The target is a bacterial EAL domain-containing protein, or possibly one domain of it: MQIKVEVSDELAMRLSSLQEQLPQILELGLREWSADVQSGFSGLADVLEFLANLPTPEEILALKPSEALQQHINNLLEKNRTVGLTPEEERSWQQYEYVEHLVRVAKAKALLKLKEAKE

The starting design is a minibinder of 94 residues: MTEEELEDMKLYREVLEALGVEVISTERRDFYNLKGNVVALLVTAIIKYNGKTLKGSYRKLLKPGQVLSEEELEYYDLKAQMSVLLGTIPVEEQ

Folding the sequences together gives this model.
């Protein structure tokens, strides 16, 4: 079955050497897109890949953490108040803090871009 | 505080000003572990934006004995004030 899509000249050039891999590339992209739209981001790799696709300011502002990430963070907060975090859990929290920082800065810049576009 | 953190503060202030956000209040609350040591700071902010009153928060885990400068506290205040506009990573209040 064939599917036709309109793509930018840049994207078409990047894909021209990858035609045999295109079905696999599309399947990976569909998995990633579905996770982002329905479950949100889960970590640094998700956020970096999302940002590398040069999303619009509106897409950046729609970015949200997955339910699984929220539960994990809530669990770390509870352990910190009770038994304390293991070294592995401290590293996980530090990764989360960096991801949160990156997302927060991206959204702040997106808000400024939207404000400038309306003026 | 790092230069990156100071640049973040400038960015957040710029956003609040550009959007016409009114900060109504910002409150800081310590969280304690079972031994009575402070282990986290919760900052809650009430803002007014586009005629609506909104609540934001920010939580920072603290190391035992960690002392926060006035600049660090202001940074966390700004993060709480921005949080409802950014919708980054919500953490439920306990």

The site is mostly helical. Along one stretch, the binder's first helix lies against the target's His101, Arg104, Ala108, Lys109, Leu111 and Leu112, and its second helix also reaches Arg104, Lys107 and Leu111. Along another, the binder's strands meet the target's Leu77, Asn80, Arg81, Trp93 and Glu97. Every structure here is computed, and every effect reflects a prediction model's rating of the interface rather than a measurement.

Trial 1 puts histidine in place of Tyr58, a residue on the binder's third strand that only grazes the target's Glu100 and Arg104. Predicted binding is essentially unchanged, and tyrosine stays. Histidine makes the same marginal contacts, so there is probably little to gain or lose by exchanging the rings.

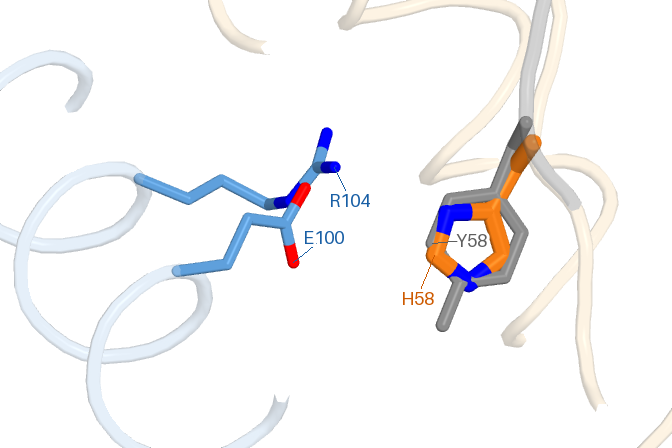
Histidine (orange) in place of the binder's Tyr58 (gray), with the target's Glu100 and Arg104 in blue. Dashes in these pictures mark polar contacts in a single prediction; the text goes by what most predictions agree on, which may be fewer bonds.

Trial 2 tests valine in place of Leu11, which extends from the binder's first helix onto the target's Ala108 and Lys109. The variant is predicted to bind worse and is set aside. Valine still meets Ala108 but loses Lys109. Its shorter reach is a likely cause, and its branching near the backbone also suits a helix less well.

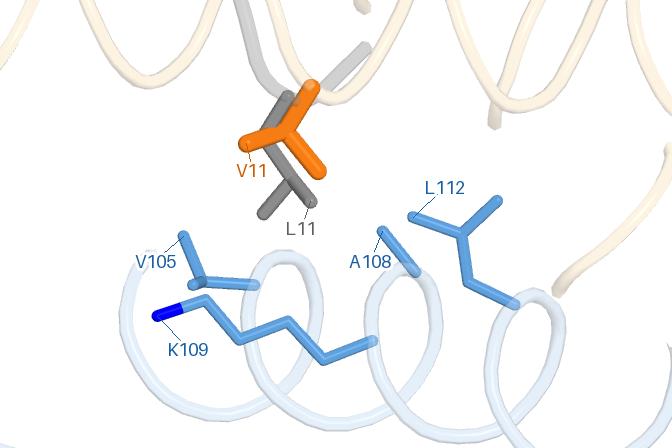
Valine in place of the binder's Leu11, with the target's Val105, Ala108, Lys109 and Leu112.

Trial 3 combines phenylalanine in place of Tyr12, on the binder's first helix, with lysine in place of Arg59, on its third strand. Tyr12 rests against the target's Arg104 and Ala108, and Arg59 against its Leu77. The predicted effect is negative, so neither mutation is kept. Both new residues retain the old partners, while Phe12 adds the target's Val105 and the binder's Asp8 settles against the target's His101. These contacts do not explain the decline, and neither mutation can be blamed individually.

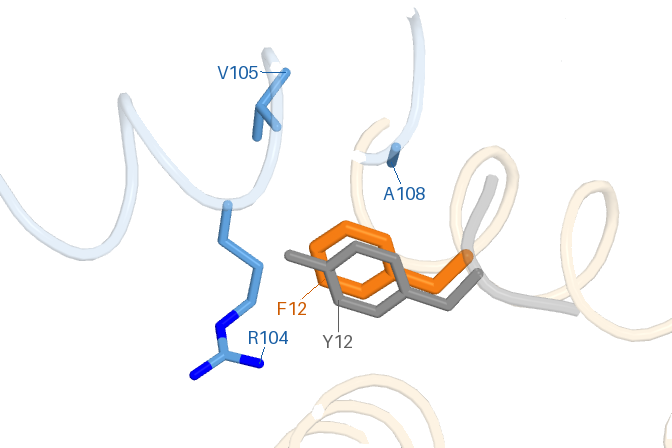
Phenylalanine in place of the binder's Tyr12, with the target's Arg104, Val105 and Ala108.

Trial 4 introduces alanine in place of Thr88, a binder loop residue that touches the target's Val103 and Arg104. Predicted binding is improved, and this becomes the best design so far. Alanine has no consistent contact of its own, but its neighbours shift. The binder's Met82 now meets the target's Ala108, and its Ile89 meets Leu111, while its Leu86 gives up contact with Arg104 and a backbone hydrogen bond to Lys107. The benefit may therefore be indirect, arising from how this segment sits on the target.

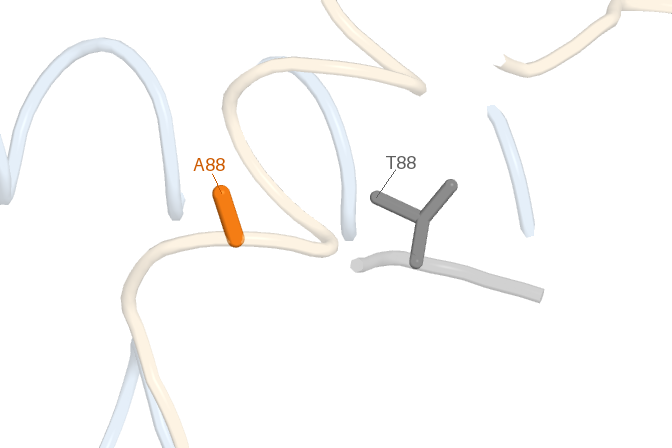
Alanine in place of the binder's Thr88, with the previous binder superimposed on the new pose.

With Ala88 carried forward, trial 5 puts tryptophan in place of Leu86, which sits on the binder's second helix against the target's Lys107 and Leu111. This variant is expected to be a far weaker binder, and leucine stays. Tryptophan lies on the target's Arg104 instead. The binder's Val15 and Ile89 also lose Leu111, and its Met82 loses Ala108, suggesting that the bulky ring disrupts a whole patch of nonpolar packing.

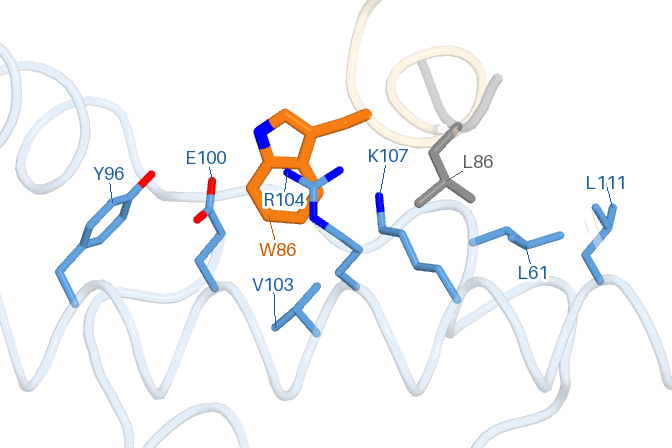
Tryptophan in place of the binder's Leu86, with target residues including Arg104, Lys107 and Leu111.

In trial 6 the mutation is methionine in place of Leu19, on the binder's first helix and currently in contact with the target's Leu111. Predicted binding hardly moves, and the mutation is not adopted. Methionine touches the same residue, so either nonpolar side chain seems adequate.

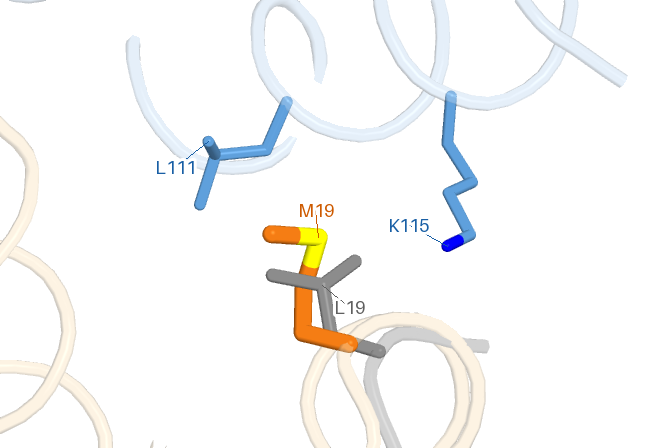
Methionine in place of the binder's Leu19, with the target's Leu111 and Lys115.

Trial 7 tries phenylalanine in place of the binder's Tyr58, which in the best design so far leans on the target's Arg104. The predicted effect is neutral, and tyrosine is retained. Phenylalanine keeps that contact, although the binder's Leu34 parts from the target's Thr82. The tyrosine hydroxyl apparently adds little in this setting.

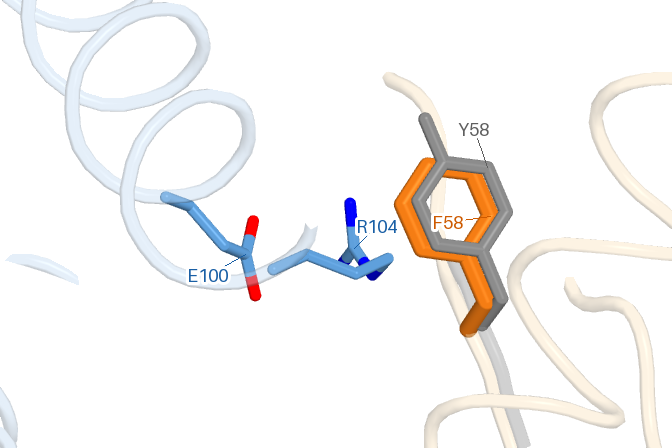
Phenylalanine in place of the binder's Tyr58, with the target's Glu100 and Arg104.

Trial 8 puts glutamate in place of the binder's Arg59, the strand residue lying against the target's Leu77. The design is predicted to bind better and becomes the best so far, carrying Glu59 and Ala88. Glutamate keeps the Leu77 contact and forms a salt bridge with the target's Arg81, while the binder's Val39 gains packing against the target's Asn80. The likely reason is that a positive charge near Arg81 has given way to a complementary negative one.

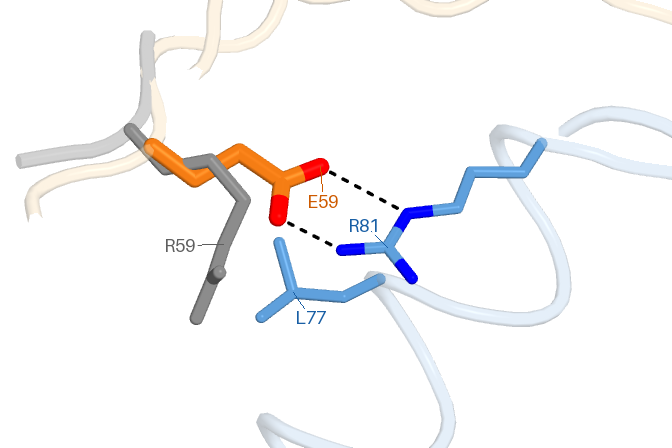
Glutamate in place of the binder's Arg59, with the target's Leu77 and Arg81.

Trial 9 tests leucine in place of that Glu59, whose target partners are Leu77 and Arg81. Predicted binding is sharply reduced, so glutamate stays. Leucine still touches Leu77 but cannot form the salt bridge, and the binder's Phe31 and Val39 lose their packing against Arg81 and Asn80, respectively. Every residue tried at position 59 reaches Leu77, which points to charge pairing as glutamate's advantage.

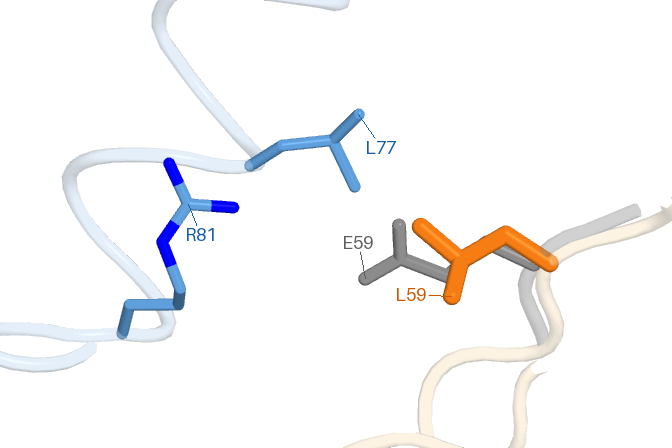
Leucine in place of the binder's Glu59, with the target's Leu77 and Arg81.

Trial 10 introduces valine in place of Leu85, which contacts the target's Leu111 from the binder's second helix. The variant is expected to bind about equally well and is not carried forward. Valine only brushes Leu111, and the binder's Leu19 loses its contact there too. These particular contacts appear to be dispensable, perhaps because other binder residues also cover Leu111.

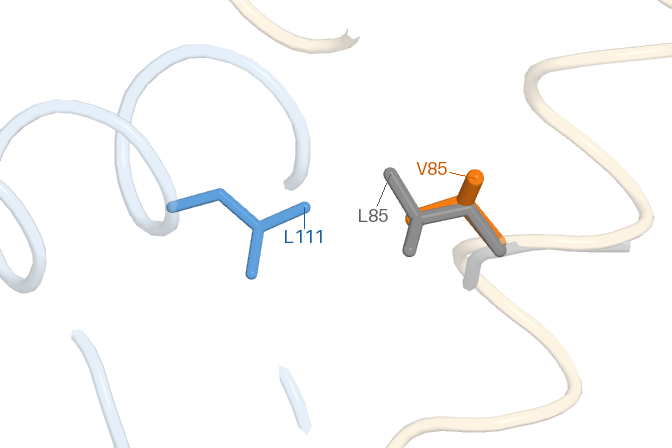
Valine in place of the binder's Leu85, with the target's Leu111.

Trial 11 returns to phenylalanine in place of the binder's Tyr58, which still rests on the target's Arg104, this time with Glu59 present. Predicted binding is again about the same, and tyrosine remains. The new ring preserves the Arg104 contact, supporting the view that this position tolerates similar side chains.

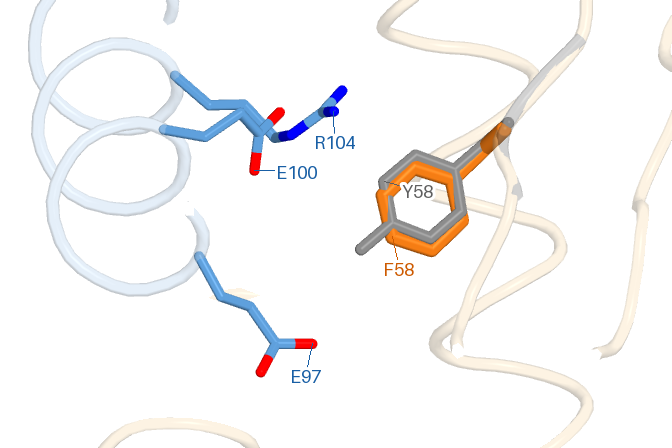
Phenylalanine in place of the binder's Tyr58, with the target's Glu97, Glu100 and Arg104.

Trial 12 puts tryptophan in place of Phe31, which lies against the target's Arg81 from the binder's first strand. The predicted effect is negligible, and phenylalanine stays. Tryptophan meets the same arginine, and elsewhere the binder's Glu4 gains packing against the target's His101. There seems to be room for a larger ring here, but no advantage to it.

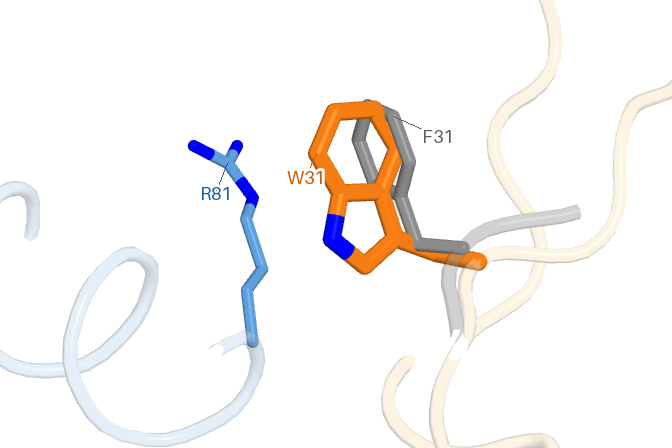
Tryptophan in place of the binder's Phe31, with the target's Arg81.

Trial 13 tests alanine in place of the binder's Leu11, the helix residue spanning the target's Ala108 and Lys109. The result is expected to be a weaker binder and is dropped. Alanine makes no lasting contact with the target, and the binder's Leu85 also loses the target's Leu111. Together with the valine variant, this suggests that position 11 needs leucine's length to reach across the interface.

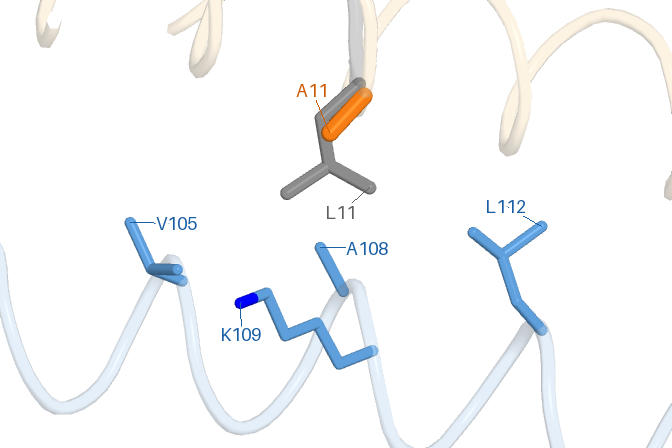
Alanine in place of the binder's Leu11, with the target's Val105, Ala108, Lys109 and Leu112.

Trial 14 pairs valine in place of Lys79, on the binder's second helix, with threonine in place of Ala88, restoring the original loop residue. Lys79 lies against the target's Arg104 and makes a backbone hydrogen bond with it, with their positive charges close together. Ala88 has no regular partner. The predicted effect is positive, and both mutations enter the best design so far.

Val79 keeps the packing against Arg104 without the hydrogen bond, and Thr88 just skims the target's Lys107. Around Arg104, the binder gains a hydrogen bond from Tyr12 and packing from Leu86, but loses a hydrogen bond from Ser83 and packing from Tyr58. Its Glu4 also settles against the target's His101, while its Ile89 leaves Leu111. Relief of charge repulsion is a plausible explanation, though neither mutation is tested alone in this background.

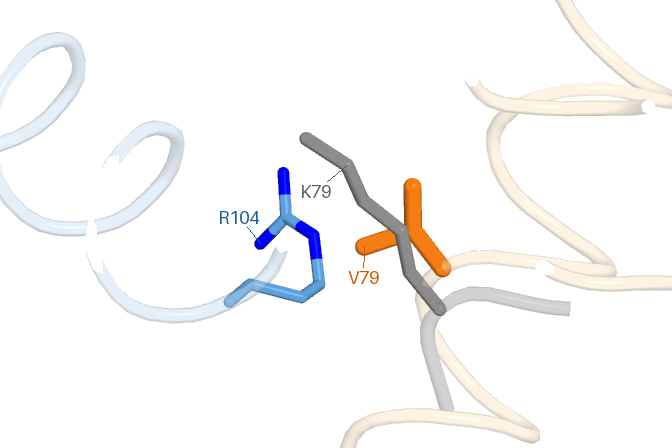
Valine in place of the binder's Lys79, with the target's Arg104.

Trial 15 introduces tyrosine in place of Asn33, a binder loop residue in light contact with the target's Asn80, Arg81 and Thr82. Predicted binding is reduced, and asparagine is kept. Tyrosine finds no stable partner, and the neighbouring Leu34 loses the target's Thr82. The larger residue may alter the way this loop approaches the target.

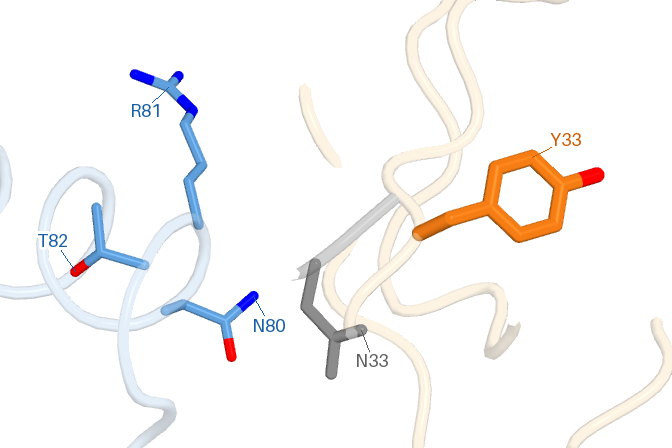
Tyrosine in place of the binder's Asn33, with the target's Asn80, Arg81 and Thr82.

Trial 16 puts histidine in place of Lys63, a binder loop residue that scarcely reaches the target's Gln94. The variant is predicted to bind much as before, and lysine stays. Histidine's contact is just as faint, as might be expected at the edge of an interface.

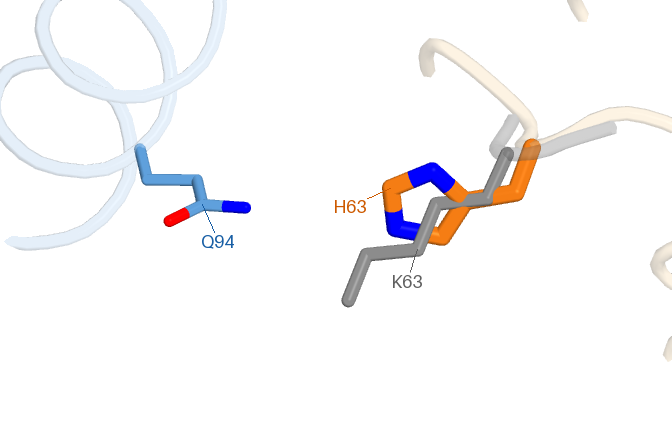
Histidine in place of the binder's Lys63, with the target's Gln94.

The best design overall is the one from trial 14: MTEEELEDMKLYREVLEALGVEVISTERRDFYNLKGNVVALLVTAIIKYNGKTLKGSYEKLLKPGQVLSEEELEYYDLVAQMSVLLGTIPVEEQ

It is predicted to bind far better than the starting design, and its interface is modelled with confidence. Because position 88 has returned to threonine, the only differences from the start are glutamate in place of Arg59 and valine in place of Lys79.

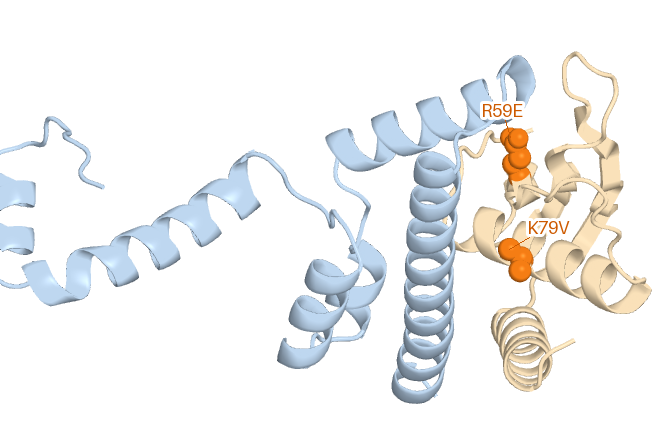
The final complex, with the target pale blue, the binder pale orange and the changed side chains, Glu59 and Val79, as orange spheres.

The predictions favor a binder that complements the target's arginines: glutamate at binder position 59 to pair with Arg81 and, less certainly, an uncharged residue such as valine at 79 beside Arg104. They also favor well-fitted nonpolar side chains along the target helix from Lys107 to Leu112, especially leucine at binder positions 11 and 86. In the final model the binder's Val15 joins this patch, and its Asp8, Tyr12, Val39, Lys60 and Leu61 engage the target's His101, Arg104, Asn80, Glu97 and Trp93, respectively, although no trial isolates their contributions. Binder positions 19, 31, 58, 63 and 85 tolerate the replacements tried. The changes to avoid, by these predictions, are a shorter side chain at 11, a bulky ring at 86 or 33, and loss of the negative charge at 59.